# Reading an antibody interface on a SHOCT-like domain

The starting design is an antibody Fv set against a SHOCT-like domain-containing protein, gripping both a long helix and an N-terminal strand.

Target sequence: MKIIEVKDGSPIKGETEPMTEEQLQREYDFYIAESIIRMLQKEGKITEDERQKISALNRQKFSPKLAEIMS

Starting design: VH: QVQLVQSGAEVKKPGASVKVSCKASGYTFSLYPINWVRQATGQGLEWMGGMNLALDKVGYAQKFQGRVTMTTNTAISTAYMELSSLRSEDTAVYYCVRLSWEEGGPTILPWFDPWGQGTLVTVSS VL: QSVLTQPPSASGTPGQRVTISCSGSSSKIGNFFISWYQQLPGTAPKLLIYSNNKRPSGVPDRFSGSKSGTSASLAIGGLQSEDEADYYCAAIRLSGILILVFGGGTRLTVL

Structure prediction before any mutation:
């Protein structure tokens, strides 16, 4: 379990840049899609290889700006 | 129906610890993150931290870093928040709340609902 | 200091339309999904608006939300005495996980 300290009010990379409502939506779509495939892998419903392939497709589909922060 | 039910009120002395539980029902517990929010009497809502089990991540607000620990027992669909080194200013109602989203569409829209009923923690000498 | 600023109080009379503002101290509120919560005394917050302007099932359409690049607003039309409550805006931010940031709250009085 990775522990993240969340600093109050501090911007993170990408958060201070203009985002369209569409790009904002894609950031959250990607976050949730990644959560789902990680749970499926933990449940043994997909392999780690399959998870990595789907994750790559998610990055292509959603074009997230914040993806490195979530990895 | 999705529901969060919290443990009962607690009275603590300064320097003690408290552990509040939040039992979830009606959904796949490990998929939907649980967050913790507190509210001192007559004051605003304050986010304390949240856990995403699927991503193996937990985040704590800087103010509580070092005093707060959030854990789960997935076998009984229960989340816990433990706050140590209690002070009088930690007297508050503590809420658990679930991150939720719409499924089945081309986009996913997140929100925080439902909330647990709240747990009053009183710290007094 | 709060990321989100709300007026501490608002008031109106039954039947009127009241708005409650929520502004970002860092000017980029447009980069967040904004939610609004109603809190009656002694109860947990109740979600009124999510994703800036969407109502969950069971919330009357006299509640509406909007967002611009510098602020968000909750509007309550056809004000009723049961609308007397505390109202909070909240931002969902992505910071390694999804986190929730609250405004200071607005106490609405129905005169």
């Amino acid at each position: 379990m990775k522990i993240i300290e969340v600093k109050d009010g501090s911007p993170i990379k990408g958060e201070t840049e203009p985002m369209t409502e569409e790009q904002l939506q894609r950031e959250y779509d990607f976050y949730i899609a990644e959560s789902i495939i990680r749970m499926l892998q933990k449940e043994g419903k997909i392999t780690e290889d399959e998870r990595q392939k789907i994750s790559a497709l998610n990055r292509q589909k959603f074009s997230p700006k914040l993806a490195e922060i979530m990895s | 129906q999705v529901q969060l039910v919290q443990s009962g009120a607690e009275v603590k002395k300064p320097g003690a610890s408290v552990k509040v539980s939040c039992k979830a029902s009606g959904y796949t517990f490990s998929l939907y993150p649980i967050n913790w929010v507190r509210q001192a009497t007559g004051q605003g809502l304050e986010w304390m931290g949240g856990m995403n089990l699927a991503l193996d991540k937990v985040g704590y607000a800087q103010k509580f870093q070092g005093r707060v620990t959030m854990t789960t027992n997935t076998a009984i669909s229960t989340a816990y928040m433990e706050l140590s080194s209690l002070r009088s200013e930690d007297t508050a109602v503590y809420y658990c709340v679930r991150l939720s989203w719409e499924e089945g569409g081309p986009t996913i829209l997140p929100w925080f609902d439902p909330w647990g009923q709240g747990t009053l923690v009183t710290v007094s000498s | 200091q709060s990321v989100l600023t709300q007026p501490p109080s608002a008031s109106g009379t039954p039947g009127q339309r009241v708005t409650i503002s929520c502004s970002g101290s860092s000017s980029k509120i447009g980069n967040f999904f904004i939610s609004w919560y109603q809190q009656l005394p002694g109860t947990a917050p109740k979600l009124l608006i999510y994703s800036n302007n969407k109502r969950p099932s069971g919330v009357p359409d006299r509640f509406s939300g909007s967002k611009s690049g510098t602020s968000a607003s909750l509007a309550i039309g056809g004000l009723q005495s049961e609308d007397e409550a505390d109202y909070y805006c909240a931002a969902i931010r992505l910071s390694g996980i999804l986190i929730l940031v609250f405004g200071g709250g607005t106490r609405l009085t129905v005169l």

Residues marked HC or LC belong to the binder's heavy or light chain, and all others are the target's. Numbering runs sequentially along each chain. All structures and outcomes here come from computation, not experiment.

HC Asp56, Val58, Tyr60 and Gln62 pair backbone to backbone with the target strand from Lys2 to Val6. On the helix, HC CDR2 meets the stretch from Tyr31 to Lys42, HC CDR3 covers Gln25 to Ile32, and LC CDR3 rests against Tyr28 and Tyr31. LC CDR1 reaches the loop leading into the helix.

Each candidate is made from the working design, the best so far, and compared with it.

## The helix face

Is predicted binding gained or reduced with HC L55K and LC G30D?

Greatly reduced. HC Leu55 lies against Tyr31, Ser35 and Arg38, while LC Gly30 only grazes Leu24. The candidate cannot be placed reliably on the target, so its contacts are unknown. Lysine may be unwelcome beside the positive Arg38, but either mutation could be responsible.

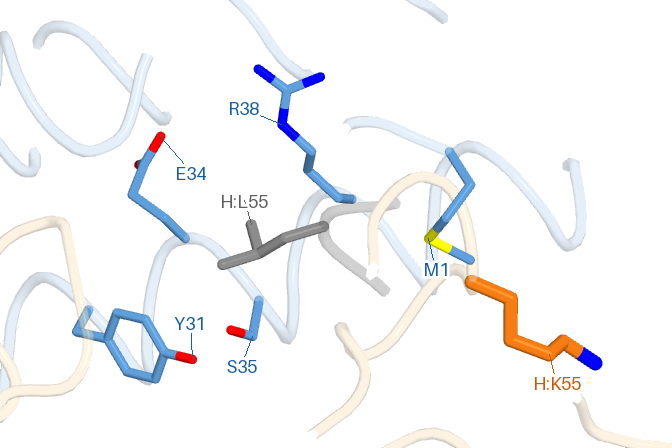
HC L55K is laid onto the earlier design's pose near Tyr31, Ser35 and Arg38, with the old side chain gray, the new one orange and target residues blue. In every panel, a dashed line is a polar contact in that particular model; only those that persist from model to model count as bonds in the text.

What would you expect HC L109I and LC L98R to do to binding strength, if anything?

Probably weaken it. HC Leu109 hardly reaches Gln25, whereas LC Leu98 nestles against Tyr28 and Tyr31 and hydrogen-bonds to Tyr31 through its backbone. Again no dependable pose emerges. Putting a charge into this aromatic patch is a plausible cost, though it is not tested alone.

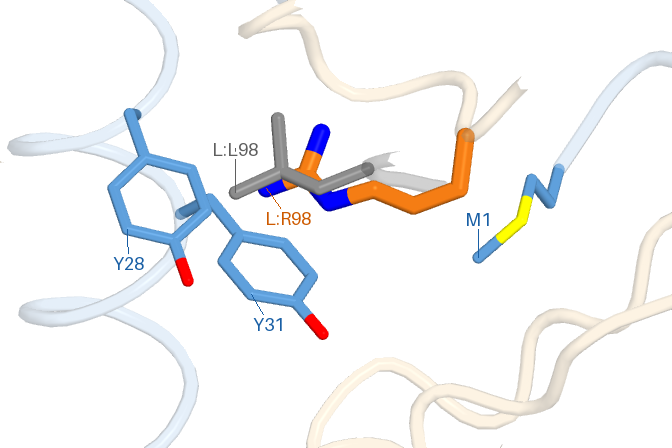
LC L98R is shown with target Met1, Tyr28 and Tyr31.

Is the candidate with HC A54E and HC L55W predicted to strengthen or weaken binding?

It is predicted to weaken it sharply. HC Ala54 sits against Ser35 and Met39, with its backbone bonded to Lys42, next to HC Leu55. The candidate's placement is uncertain, but enlarging both residues may crowd this close approach to the helix.

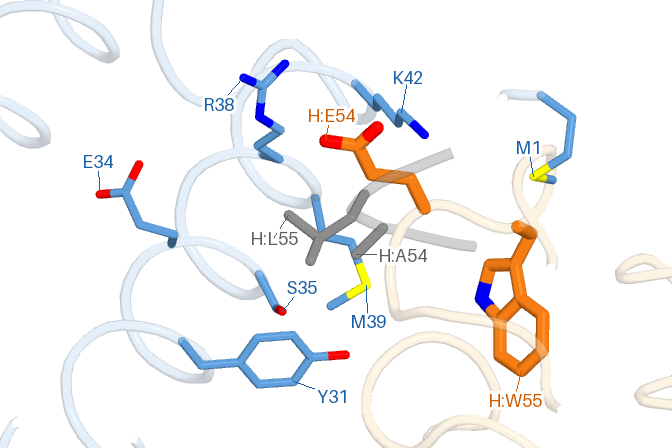
HC L55W and HC A54E are laid onto the earlier design's pose near Tyr31, Ser35, Arg38, Met39 and Lys42.

How does the candidate with HC T107H and HC I108F fare against the working design?

It fares better in the prediction and becomes the working design. HC Thr107 touches only Gln25, while histidine also reaches Asp29 and hydrogen-bonds to it. HC Phe108 keeps isoleucine's backbone bonds to Gln25 and Asp29 and its contact with Ile32, then extends over Ala33 and Ile36. A polar partner for the acid and a broad ring for the hydrophobic surface both make sense, and the pair shares the credit.

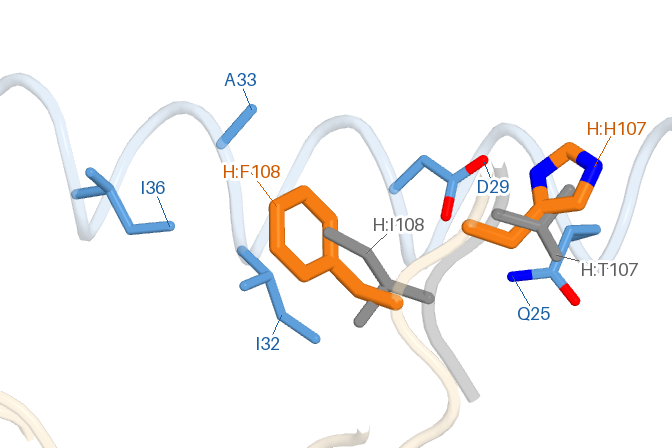
HC I108F and HC T107H are shown with target Gln25, Asp29, Ile32, Ala33 and Ile36.

## The strand pairing and the light-chain loops

Are HC D56P and LC F32Y likely to strengthen binding?

No, they are probably neutral. Proline, which has no backbone NH, stays against Met1 but loses HC Asp56's backbone bond to Lys2 and salt bridge to Lys42. LC Tyr32 touches Glu15 just as phenylalanine does. A new backbone bond from HC Leu55 to Arg38 may offset some of the loss. The working design stays.

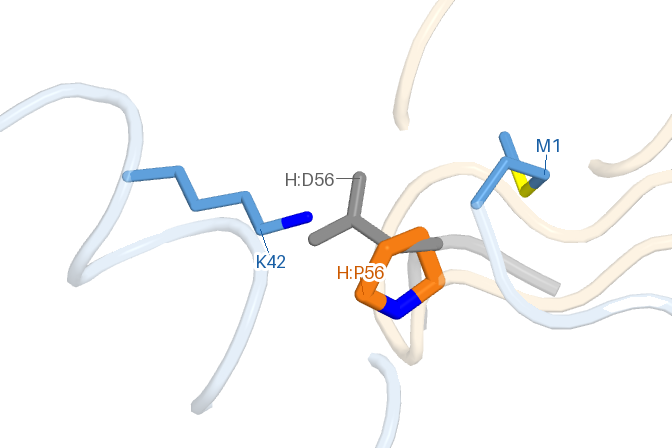
HC D56P is shown with target Met1 and Lys42.

Is LC F33Y predicted to hurt binding?

No, predicted binding is essentially unchanged. Either ring covers Leu24, Gln25 and Tyr28, and tyrosine adds a hydrogen bond to Gln25. That bond may merely replace one with water, and the mutation is not kept.

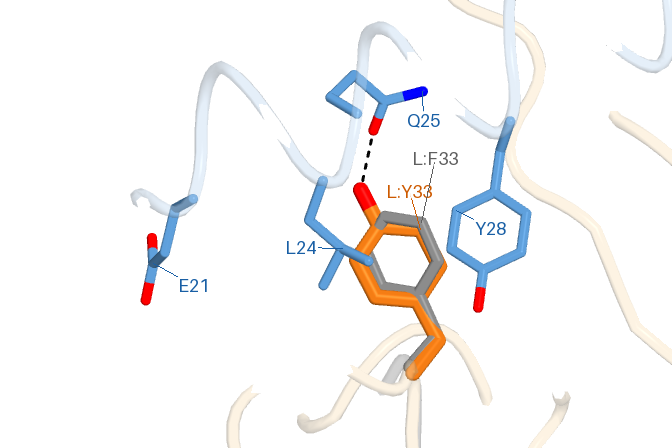
LC F33Y is shown with target Glu21, Leu24, Gln25 and Tyr28.

Is modelled binding gained or reduced with HC W101L and LC S95G?

Reduced. Leucine still meets Ile32, as HC Trp101 does, and LC position 95 remains marginal, losing a faint contact with Val6. Elsewhere, HC Leu31 leaves Ile36, and the hydrogen bonds from HC Asn52 to Ser35 and HC Ala54 to Lys42 disappear. Tryptophan's bulk may brace the neighbouring loops, although glycine's flexibility could also matter.

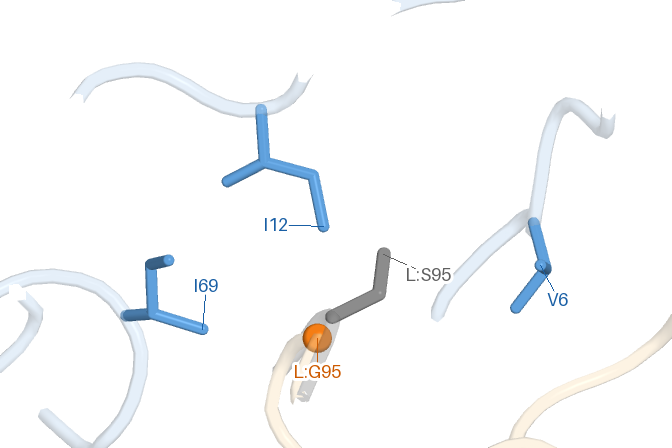
LC S95G is shown with target Val6, Ile12 and Ile69.

What would you expect from HC G59D together with HC P110G?

Probably weaker binding. HC Gly59 skims Ile4 and Val6, HC Pro110 rests on Tyr28, and neither replacement holds a steady contact. HC Trp47 also leaves Val6, and HC Asp56 loses its backbone bond to Lys2. Aspartate may disturb the hydrophobic strand pairing, while glycine leaves no side chain to meet Tyr28.

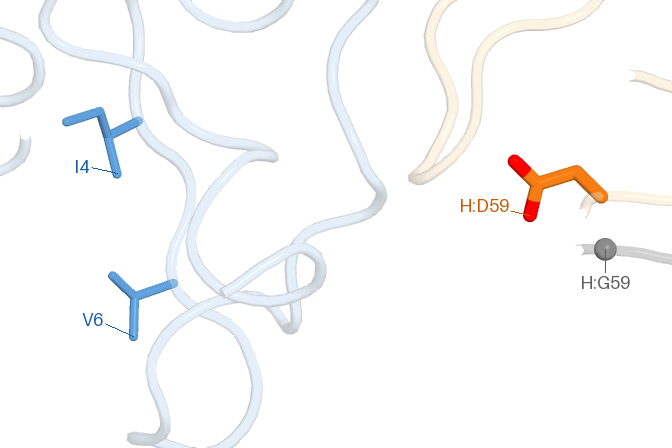
HC G59D is shown with target Ile4 and Val6.

Are HC S30N and HC V58I predicted to strengthen or weaken binding?

Neither; predicted binding stays about the same. Asparagine loosens HC Ser30's contact with Met39. Isoleucine gives up HC Val58's contact with Ile3 but keeps Met1 and the backbone bonds to Lys2 and Ile4, which may be what matters most here. Neither mutation is kept.

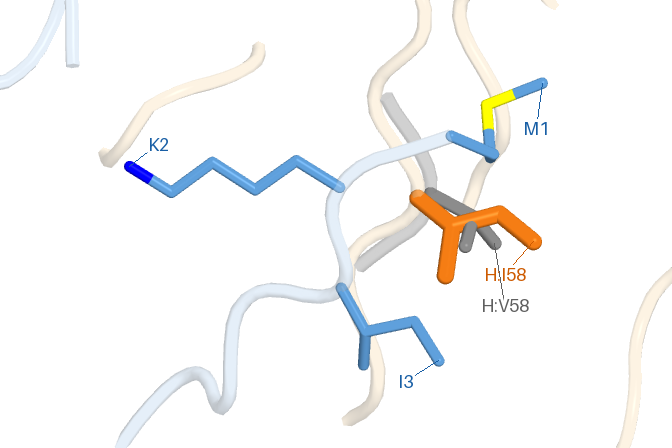
HC V58I is shown with target Met1, Lys2 and Ile3.

How does the candidate with LC N52L and LC S95R compare?

It is predicted to fare about equally, and is set aside. Where LC Ser95 makes only glancing contacts, arginine lies along Val6 and Ile12, bonds to the Ser10 backbone and forms a salt bridge with Glu15. However, leucine forfeits LC Asn52's hydrogen bond to Glu21, and LC Asn31 loses its bonds to the Glu17 and Met19 backbone. Gains and losses may cancel.

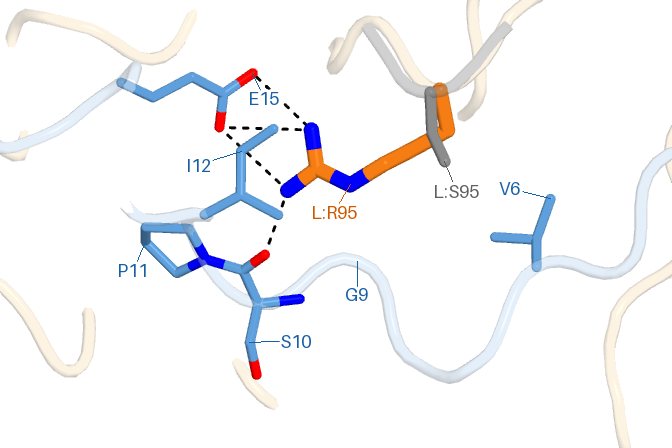
LC S95R is shown with target Val6, Ser10, Ile12 and Glu15.

Are HC V58Y and HC P110M likely to strengthen binding?

No, they are probably neutral, and the working design stays. Tyrosine, like isoleucine before it, loses Ile3 but preserves the Met1 contact and strand pairing. Methionine takes over proline's contact with Tyr28. Both positions seem tolerant while those roles are filled.

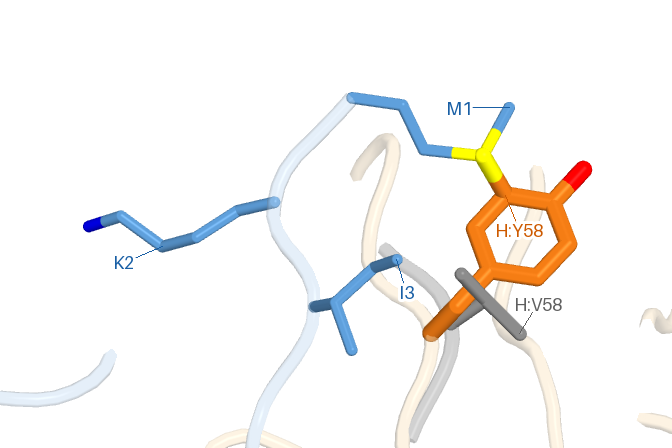
HC V58Y is shown with target Met1, Lys2 and Ile3.

## Around Tyr31, Ile32 and Ser35

Is HC A54Y expected to hurt binding?

Yes, it is predicted to hurt. Tyrosine keeps alanine's contacts with Ser35 and Met39 and adds Arg38, but the backbone bond to Lys42 goes. So do HC Asp56's salt bridge to Lys42 and the contacts of HC Ser30 with Met39 and HC Leu31 with Ile36. The ring probably pushes these loops off their seat, consistent with the earlier candidate carrying glutamate here.

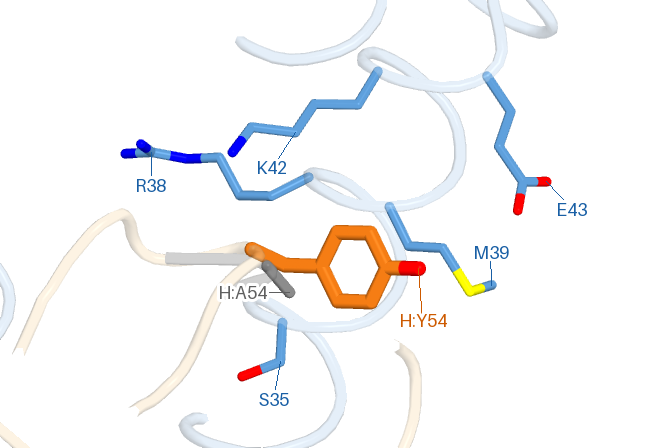
HC A54Y is shown with target Ser35, Arg38, Met39 and Lys42.

Is computed binding gained or reduced with HC N52H and HC F108L?

Reduced, and by a lot. Histidine touches Tyr31 and Ser35 and keeps HC Asn52's hydrogen bond to Ser35, but loses the one to Tyr31. Leucine retains Asp29 and Ile32 while surrendering HC Phe108's reach to Ala33 and Ile36 and its backbone bond to Gln25. Both losses fall on the central helix, and their costs cannot be separated.

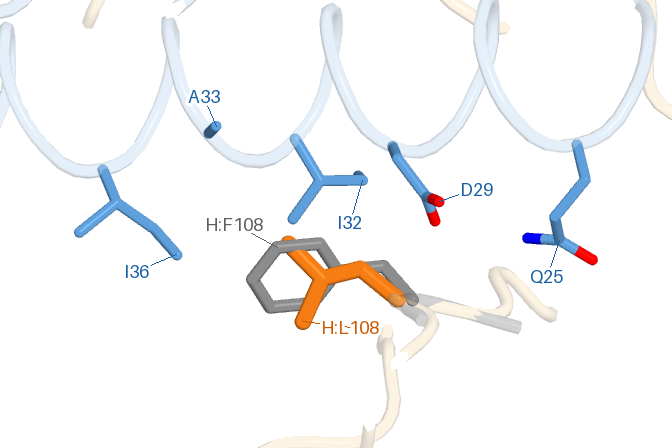
HC F108L is shown with target Gln25, Asp29, Ile32, Ala33 and Ile36.

What would you expect HC P106G and LC I97L to do to binding?

Probably strengthen it, and both mutations enter the working design. Before and after, HC position 106 only brushes Asp29, and LC position 97 only brushes Ile4 and Tyr31. LC Asn31 even loses some contact with Met19. The contacts do not explain this gain, though the loops may adopt their bound shapes more easily.

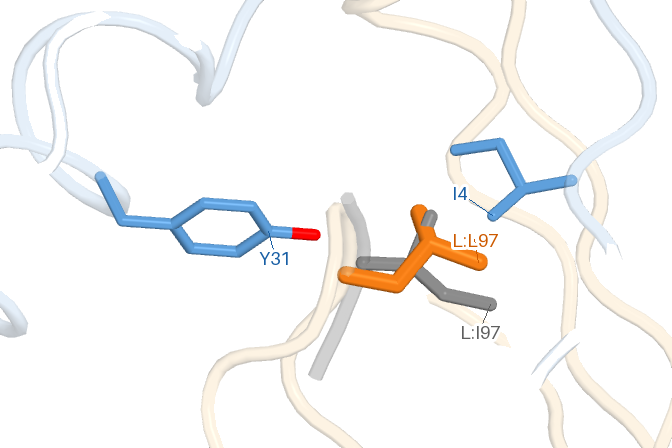
LC I97L is shown with target Ile4 and Tyr31.

## The borders of the helix patch

Is the candidate with LC G30Y and LC R93W predicted to strengthen or weaken binding?

Neither; it stays about level in the prediction and is not kept. Tyrosine reaches Pro18, where glycine only skims Met19 and Leu24. Tryptophan finds no steady contact, abandoning LC Arg93's salt bridge to Glu15 and bond to the Ser10 backbone. Those links may be worth little, or the new tyrosine contact may compensate.

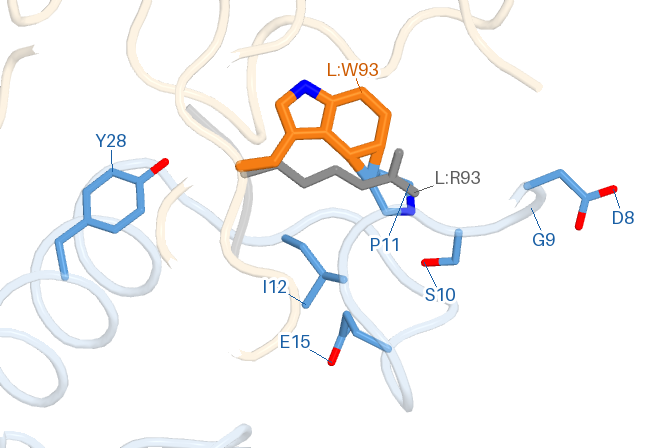
LC R93W is shown with target Ser10, Ile12, Glu15 and Tyr28.

How does HC K57Q fare against the working design?

It is predicted to fare better and is carried forward. Both side chains lie against Ile4, but lysine bonds to the backbone of Ile69 and Met70, whereas glutamine bonds to Tyr31. LC Leu97 settles against Ile4 and HC Leu55 trades Met70 for Glu34, although LC Leu98 loses its backbone bond to Tyr31. A neutral amide may suit this partly hydrophobic junction of strand and helix better than a charge.

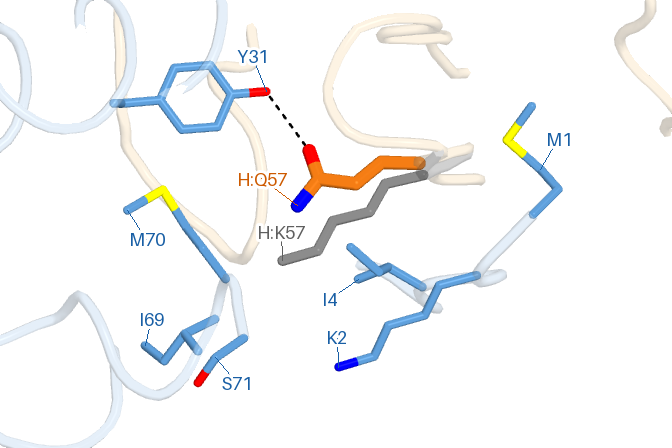
HC K57Q is shown with target Ile4, Tyr31, Ile69 and Met70.

Is HC P110R likely to strengthen binding?

No, it is probably neutral, so proline stays. Arginine keeps the Tyr28 contact, adds Ile32 and hydrogen-bonds to Gln25. Meanwhile, LC Ile92 no longer rests against Tyr28 and LC Asn31 loses its bond to the Met19 backbone. As with methionine, a longer side chain seems to fit without a net benefit.

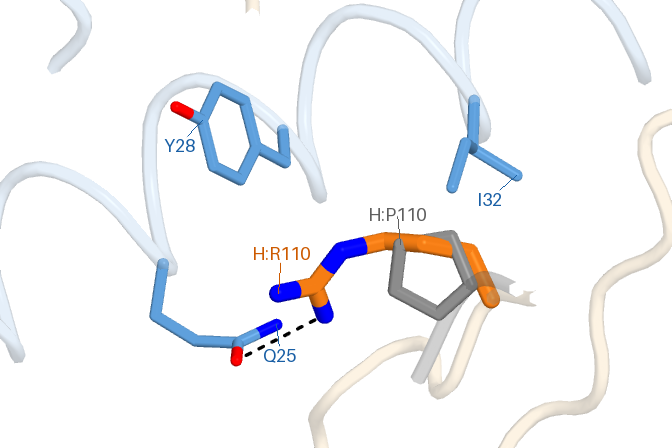
HC P110R is shown with target Gln25, Tyr28 and Ile32.

Do HC E102V and HC W111F hurt predicted binding?

No, it is essentially unchanged. Neither position holds a steady target contact before or after, which probably explains the result. The mutations are not kept.

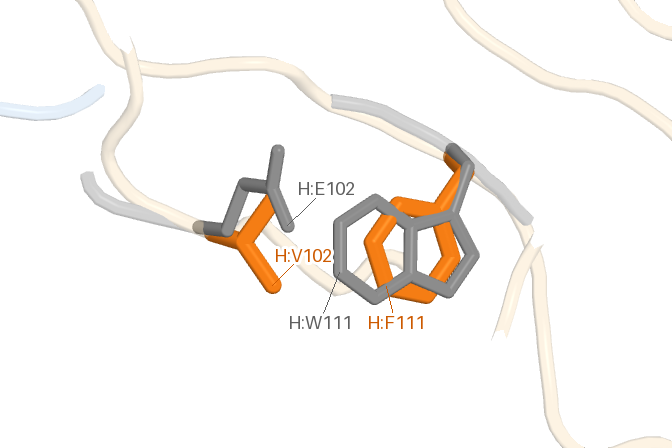
HC E102V and HC W111F are shown with no target residue close enough to draw.

## What this target wants from a binder

The best design overall carries HC K57Q, P106G, T107H and I108F with LC I97L. Its predicted binding is far better than the starting design's, and the modelled interface is moderately confident.

Final design: VH: QVQLVQSGAEVKKPGASVKVSCKASGYTFSLYPINWVRQATGQGLEWMGGMNLALDQVGYAQKFQGRVTMTTNTAISTAYMELSSLRSEDTAVYYCVRLSWEEGGGHFLPWFDPWGQGTLVTVSS VL: QSVLTQPPSASGTPGQRVTISCSGSSSKIGNFFISWYQQLPGTAPKLLIYSNNKRPSGVPDRFSGSKSGTSASLAIGGLQSEDEADYYCAAIRLSGLLILVFGGGTRLTVL

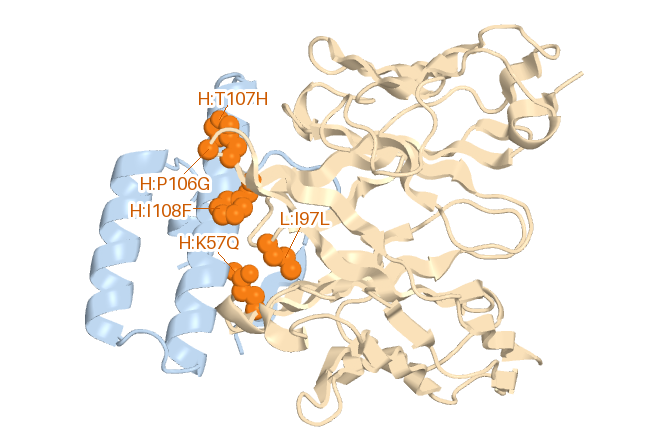
The whole final complex shows the target in pale blue, the binder in pale orange and side chains that differ from the start as orange spheres.

The predictions favor a binder that pairs with the strand from Lys2 to Val6 while covering the helix from Gln25 to Lys42. Along the strand, backbone bonds from HC positions 58, 60 and 62 carry the pairing, and position 58 accepts several hydrophobic side chains. At HC position 57, a neutral amide that reaches Tyr31 is preferred to lysine.

On the helix, the predictions favor a small residue at HC position 54, the clearest size limit. They also favor an aromatic ring at HC position 108 across Ile32, Ala33 and Ile36, together with a hydrogen-bond partner for Asp29 at HC position 107. Tyr28 and Tyr31 are well served by LC Phe33, LC Leu98 and a side chain at HC position 110. HC Gly106 and LC Leu97 help as a pair, for unclear reasons.

On the weaker evidence of paired mutations, the predictions favor keeping HC Asn52, Leu55, Gly59 and Trp101. They argue against bulk near Ser35 and Met39 and, more tentatively, against charge at HC positions 55 and 59 or LC position 98. Extra polar contacts with Gln25 or Glu15 bring no clear predicted gain in these candidates.